Engineer: The target is a peptidase S26 domain-containing protein from Alphaproteobacteria.

Target sequence: MSDPVVIPLSAVASQTVLVPLSSQSIQLDIAQLATGLFMNITLNGTLVMAGVLCQDRTWIVRKSYFGLPGDLVFVDTMGTDDPDYSGLGKRYLLYYQEGQNV

Starting nanobody, numbered sequentially along its chain: EVQLVESGGGLVQPGRSLTLSCAASGFDFILYPLGWYRQAPGKQRELVAAILITLTKYADSVKGRFTISRDNAKNSIYLQMNSLRPEDTALYYCARSDSYVNTNRPEYWGQGTQVTVSS

Backbone model:
């Protein structure tokens, strides 16, 4: 299992991040709603997951049949709270772990 | 249940090196802060080093000499101790904290492994 990769995020209410992960083009749309922080995942131009509630230490994809040979997870570095937009990129870090869920 | 099992302690001469290991089970290993703590005779238990994913921190007394690392495939963390000094003599513990900020009061402890540095 390789080392996890930190995905840089900005502390803003809505953002789109385009990153290469596992030699694939990954687009993450991350938005703060009243009920929580939500994510859409686009893999190589195809939307594969939408409206996923982001929770602390909870793997986001959890299934390998979407074609991503790994998974994403938020970690609260200061406690056990679910991420919110104001702490993104500092308190709440987003990690990609290749090999997770394979 | 959370289990932490240390190994690798022993008697070494000053200036030599030693590697401690801690095998973890019962939780998602990479997602929680883990650390090494030590208690020397007559002293309080102190943090030596901690790791959370890519984040590491060290006690000032060991910076540049000790390195914390992990192996996700083996669910283990390590403490590489170089240039050992008599003052490093202590019972070394592996421990898990609830947060990286709050590493001064870990919730789970291993049994400890003794390191003795003397001629």
């Amino acid at each position: 299992m390789s080392d996890p990769v930190v995905i840089p995020l900005s502390a803003v209410a809505s953002q789109t991040v385009l990153v290469p992960l596992s030699s694939q083009s990954i687009q993450l749309d991350i938005a703060q709603l009243a009920t929580g922080l939500f994510m859409n995942i686009t893999l190589n131009g195809t939307l594969v997951m939408a409206g996923v509630l982001c929770q602390d230490r909870t793997w986001i994809v959890r299934k390998s049949y979407f074609g991503l040979p790994g998974d994403l997870v938020f970690v609260d570095t200061m406690g056990t709270d679910d991420p919110d937009y104001s702490g993104l990129g500092k308190r709440y870090l987003l990690y990609y772990q290749e090999g997770q869920n394979v | 249940e959370v289990q932490l099992v240390e190994s690798g302690g022993g008697l070494v001469q000053p200036g030599r090196s030693l590697t401690l290991s801690c095998a973890a089970s019962g939780f998602d290993f990479i997602l929680y802060p883990l650390g090494w703590y030590r208690q020397a005779p007559g002293k309080q238990r102190e943090l030596v080093a901690a790791i959370l994913i890519t984040l590491t921190k060290y006690a000032d007394s060991v910076k540049g000499r000790f390195t914390i690392s992990r192996d996700n495939a083996k669910n283990s963390i390590y403490l590489q101790m170089n240039s050992l000094r008599p003052e490093d003599t202590a019972l070394y513990y592996c421990a898990r904290s609830d947060s990286y900020v709050n590493t001064n009061r870990p919730e789970y402890w291993g049994q400890g492994t003794q390191v003795t540095v003397s001629s």

Analyst: All structures and binding outcomes here are predictions from modeled complexes, not measurements.

Engineer: What does D98E do in the binder's CDR3?

Analyst: D98 only grazes target R57, G79 and T80. Predicted binding is essentially unchanged, so the starting design remains the baseline. E98 makes a backbone hydrogen bond to target R57 and rests against T80, but these contacts bring no clear advantage.

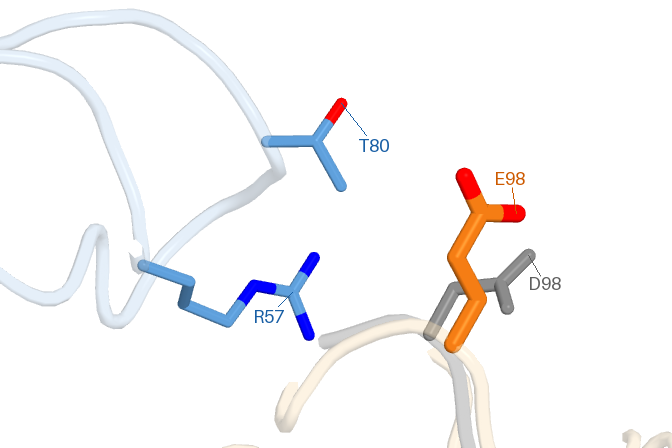
Binder D98E beside target R57 and T80, with the old side chain gray, the new one orange and target residues blue. The close-ups each come from a single predicted structure, whose polar contacts are dashed; the description keeps to bonds found in a majority of the models.

Engineer: How about Y32W in CDR1 together with I53D in CDR2?

Analyst: Binder Y32 lies against target R57, and I53 against target P4, V75 and Y95. The pair is predicted to impair binding severely and is dropped. The variant has no reliable pose from which to read contacts. A charge on that nonpolar patch is a plausible cause, though this variant cannot separate the two substitutions.

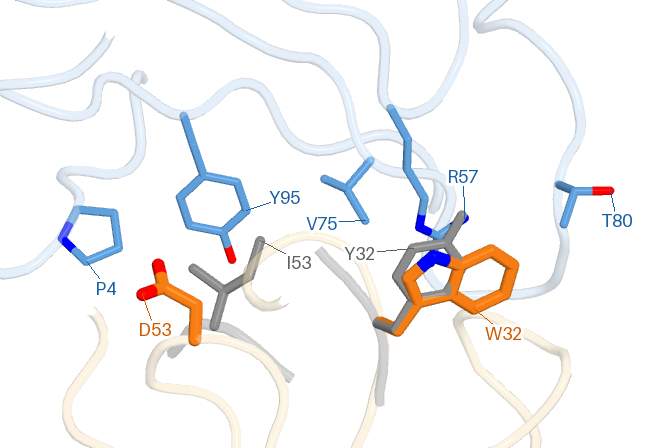
Binder I53D and Y32W laid onto the baseline pose, with target P4, R57, V75, T80 and Y95.

Engineer: And I30P in CDR1 with Y100K in CDR3?

Analyst: Binder I30 just brushes target W59 and Q97, while Y100 shares a backbone-to-backbone hydrogen bond with target T77. This variant ranks far lower and cannot be placed with confidence. Proline may distort CDR1, or lysine may support the CDR3 backbone less well than an aromatic ring. Neither is kept.

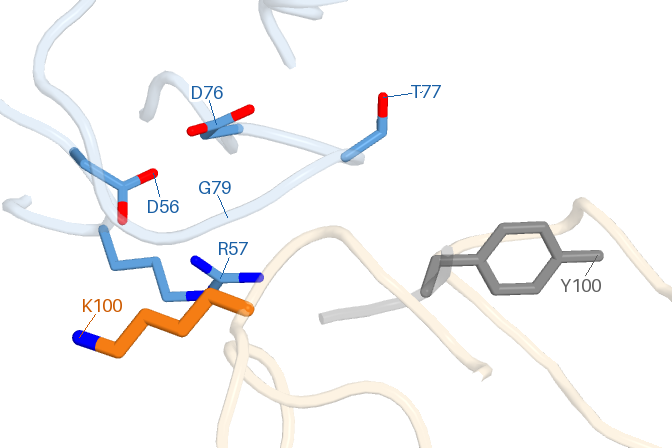
Binder Y100K laid onto the baseline pose, with target D56, R57, D76, T77 and G79.

Engineer: What happens with S99R in CDR3?

Analyst: The serine sits against target M78. Predicted binding is greatly reduced, and no dependable complex emerges, so serine stays. A long, charged arginine probably does not fit where the loop runs so close to the target.

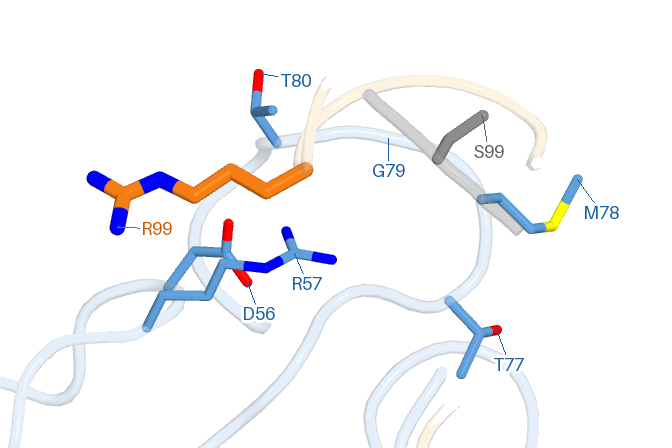
Binder S99R laid onto the baseline pose, with target D56, R57, T77, M78, G79 and T80.

Engineer: What about D28T in CDR1?

Analyst: D28 forms a hydrogen bond with target W59. The substitution is predicted to be deleterious and is left out. T28 makes no lasting contact, binder L31 loses its packing against target W59, and binder T54 loses its hydrogen bond to target Y95. The aspartate may therefore help seat more than its own loop.

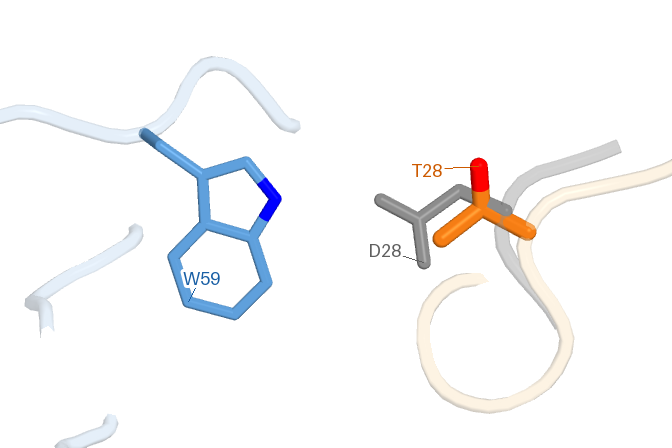
Binder D28T beside target W59.

Engineer: How does V101I fare in CDR3?

Analyst: V101 leans on target M78. The variant is predicted to bind worse, so valine remains. Isoleucine still touches that methionine, and the contacts do not explain the loss.

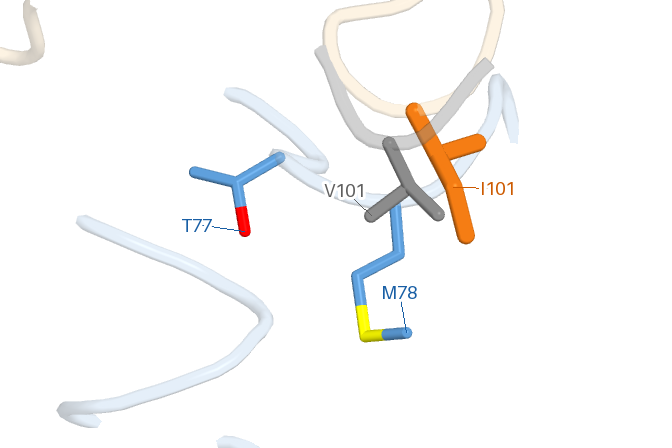
Binder V101I beside target T77 and M78.

Engineer: What does I53R do in CDR2?

Analyst: I53 covers the patch formed by target P4, V75 and Y95. Arginine ranks far lower, with no trustworthy pose, and is discarded. Variants with either charge here now fare badly, which suggests that the patch needs a nonpolar partner. Burying a charge costs its favorable interactions with water.

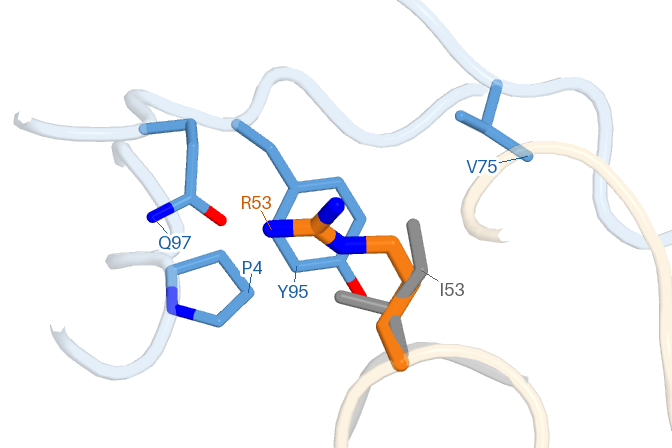
Binder I53R laid onto the baseline pose, with target P4, V75, Y95 and Q97.

Engineer: And S99P in CDR3?

Analyst: This again replaces the serine against target M78. It is predicted to be strongly deleterious, leaving the binder's placement uncertain, so the baseline stands. Proline restricts the backbone and lacks both an amide hydrogen and a hydroxyl. Together with S99R, it suggests a need for a small, adaptable residue here.

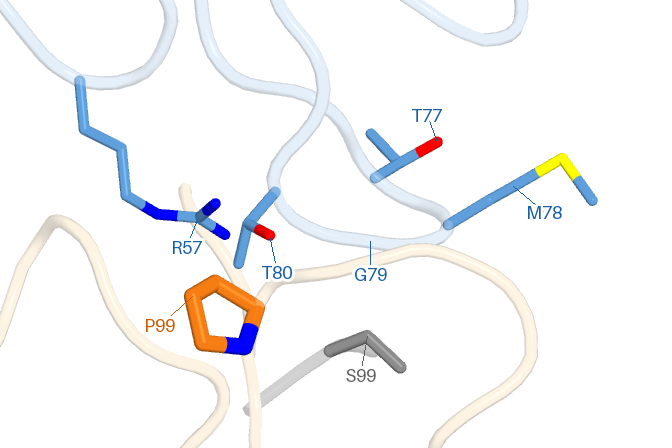
Binder S99P laid onto the baseline pose, with target R57, T77, M78, G79 and T80.

Engineer: What about S97N, near the start of CDR3?

Analyst: Binder S97 has no persistent contact with the target. Predicted binding is improved, and this variant becomes the baseline. N97 has no such contact either, so direct interactions do not account for the gain. Asparagine might favor a useful CDR3 shape.

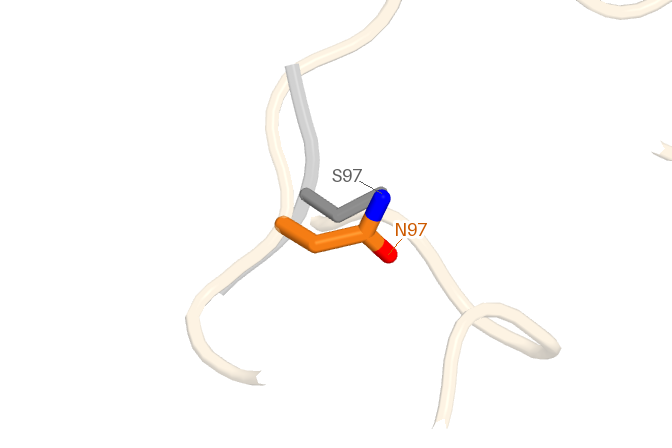
Binder S97N, with no target residue close enough to be drawn.

Engineer: With N97 in place, what do V101F and R105E do in CDR3?

Analyst: In this baseline, V101 touches target M78 and shares a backbone-to-backbone hydrogen bond with target T77, while R105 makes no consistent contact. The pair is predicted to impair binding and is not kept. F101 lies against target T77 but loses both the hydrogen bond and the M78 contact, and E105 remains unengaged. The ring may be too bulky, although the charge reversal could also contribute.

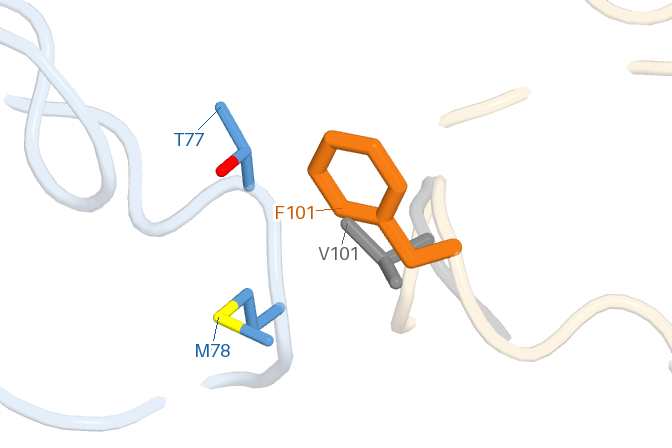
Binder V101F beside target T77 and M78.

Engineer: How about L52D in CDR2?

Analyst: L52 rests on target V75 and T77. The variant is predicted to bind much worse, so leucine stays. D52 finds no stable partner. Binder I53 loses target V75, binder D98 loses target T80, and binder S99 loses a hydrogen bond to the backbone of target M78. New packing appears, from binder I30 to target W59 and Q97 and from binder S99 to target G79, without compensating. A carboxylate beside the nonpolar patch probably shifts the interface.

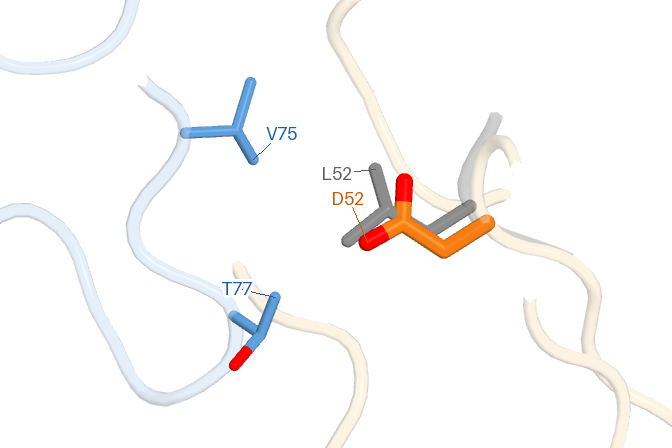
Binder L52D beside target V75 and T77.

Engineer: What does Y32W do alone in CDR1?

Analyst: Y32 lies along target R57. The substitution is predicted to be beneficial and joins N97 in the baseline. Tryptophan keeps the arginine contact and also reaches target T80, so its broader ring probably helps by covering more surface. This also points to I53D as the problem in the earlier pair.

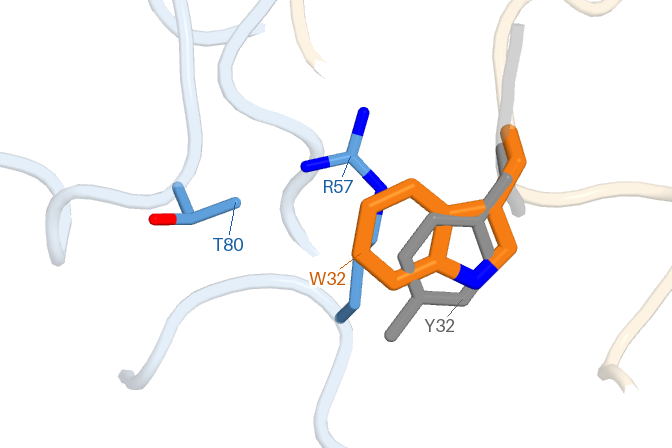
Binder Y32W beside target R57 and T80.

Engineer: And T54D in CDR2?

Analyst: T54 both touches target Y95 and hydrogen-bonds to it. The change is predicted to be neutral, and threonine is retained. Aspartate preserves both interactions, which probably explains the tolerance.

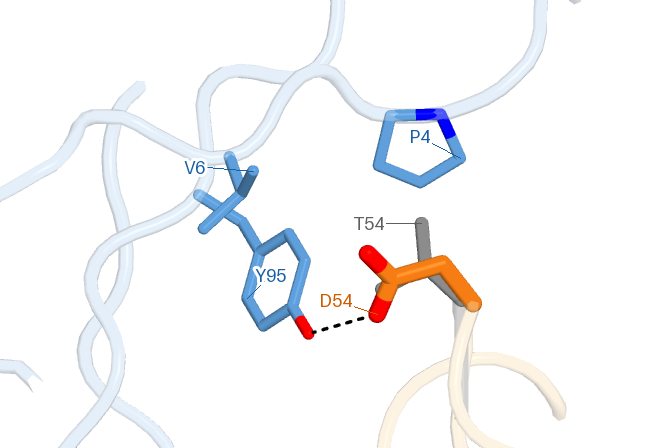
Binder T54D beside target P4, V6 and Y95.

Engineer: What if W32Y is combined with L34M in CDR1?

Analyst: W32 contacts target R57 and T80, whereas L34 has no regular partner on the target. Predicted binding is reduced, and the baseline holds. Y32 keeps only the R57 contact, and M34 adds none. Losing tryptophan is the likely cause, given its earlier benefit, but the methionine's effect is not isolated.

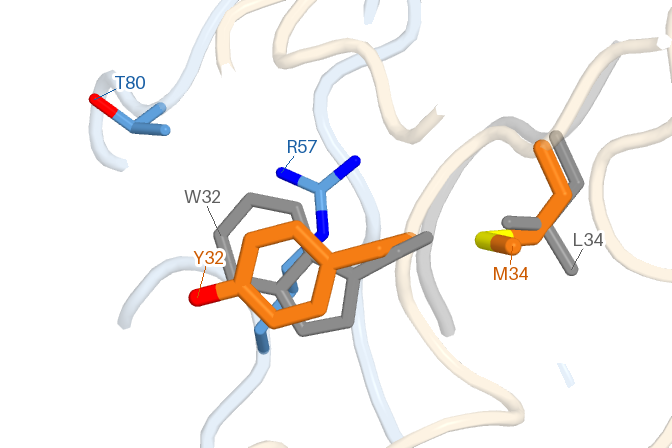
Binder W32Y and L34M, with target R57 and T80.

Engineer: How do L31I in CDR1 and I53L in CDR2 fare together?

Analyst: L31 makes a backbone hydrogen bond to target R57 and nestles among target R57, W59 and V73. I53 meets target P4, V75 and Y95. The variant ranks higher, and both substitutions enter the baseline. The new residues keep those contacts, and I31 also reaches target V75. Binder T54 gains target P4, while binder L52 loses V75. Different branching may improve the nonpolar fit, but neither substitution can take the credit from this variant alone.

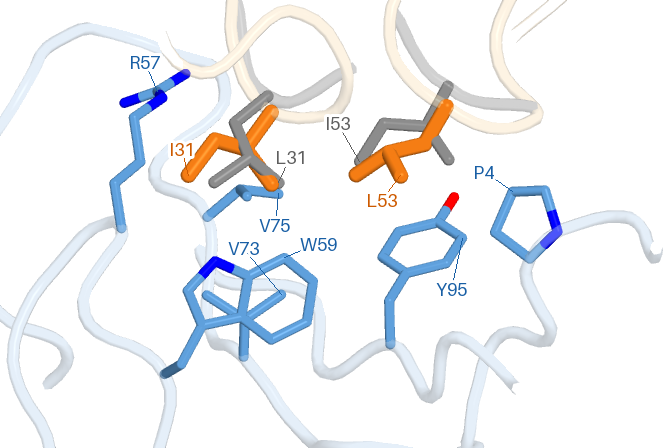
Binder L31I and I53L, with target P4, R57, W59, V73, V75 and Y95.

Engineer: What about I31L with W32Y in CDR1?

Analyst: I31 touches target R57, W59, V73 and V75, and W32 spans target R57 and T80. This variant ranks lower and is set aside. L31 loses target V75, Y32 loses target T80, and binder Y100 no longer packs against target T77. Binder L52 regains V75, and binder D98 adds a backbone hydrogen bond to R57. The smaller ring at position 32 is again a likely cause.

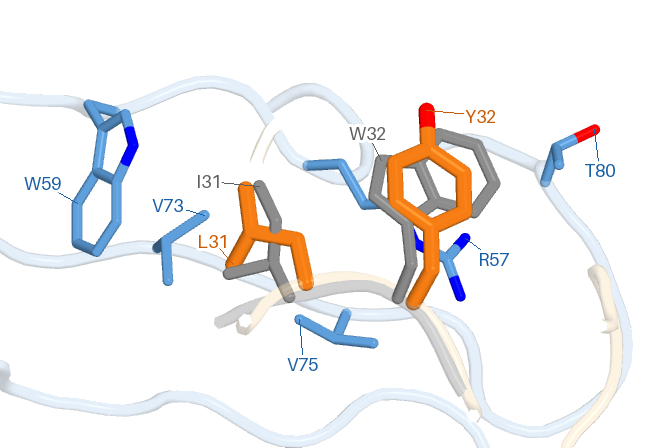
Binder I31L and W32Y, with target R57, W59, V73, V75 and T80.

Engineer: And I31L by itself?

Analyst: Binder I31 starts with the same packing, plus its backbone hydrogen bond to target R57. Predicted binding is about the same, so isoleucine stays. Leucine keeps everything except target V75, which binder L52 picks up. This suggests that I53L supplies most of the gain in its pair with L31I, and that W32Y drives the loss in the preceding variant.

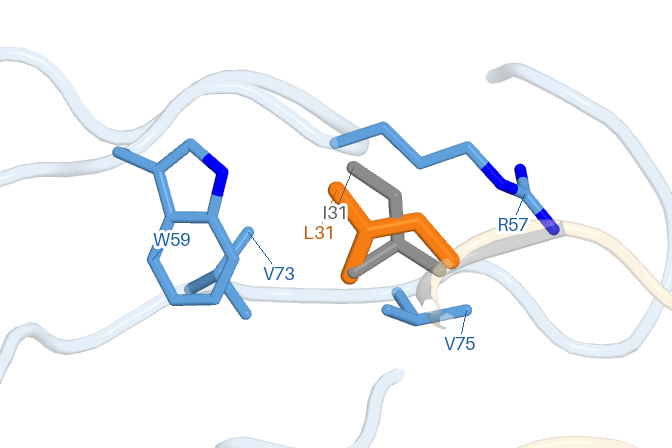
Binder I31L beside target R57, W59, V73 and V75.

Engineer: Which design is best overall?

Analyst: The one carrying L31I, Y32W, I53L and S97N. It is predicted to bind far better than the starting nanobody, and its interface is modeled with confidence.

Final sequence: EVQLVESGGGLVQPGRSLTLSCAASGFDFIIWPLGWYRQAPGKQRELVAAILLTLTKYADSVKGRFTISRDNAKNSIYLQMNSLRPEDTALYYCARNDSYVNTNRPEYWGQGTQVTVSS

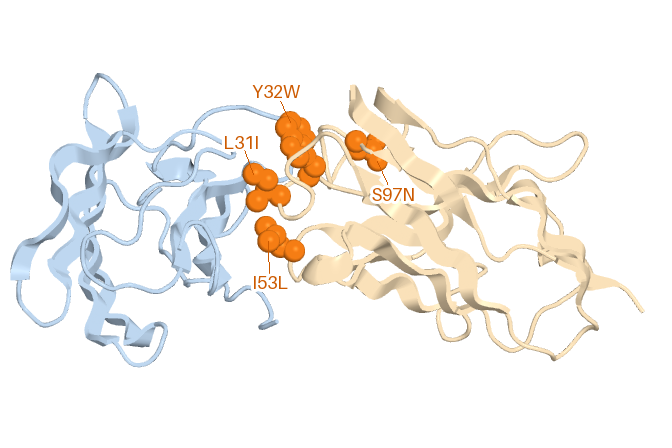
The whole final complex, with the target pale blue, the binder pale orange and the side chains that differ from the start as orange spheres.

Engineer: What does this target want from a binder?

Analyst: In CDR1, the predictions favor aspartate at 28 to hydrogen-bond with target W59, leucine or isoleucine at 31 against target R57, W59 and V73, and tryptophan at 32 across target R57 and T80. In CDR2, they favor nonpolar residues at 52 and 53, with leucine apparently preferred at 53 on target P4, V75 and Y95. Binder position 54 accepts threonine or aspartate as a hydrogen-bond partner for that tyrosine.

CDR3 holds target T77 and M78 through packing and hydrogen bonds to their backbone. Here the predictions favor keeping binder S99, Y100 and V101, with asparagine at 97 perhaps helping indirectly. They argue against charge at binder position 53, aspartate at 52, threonine at 28, arginine or proline at 99 and, more tentatively, side chains larger than valine at 101.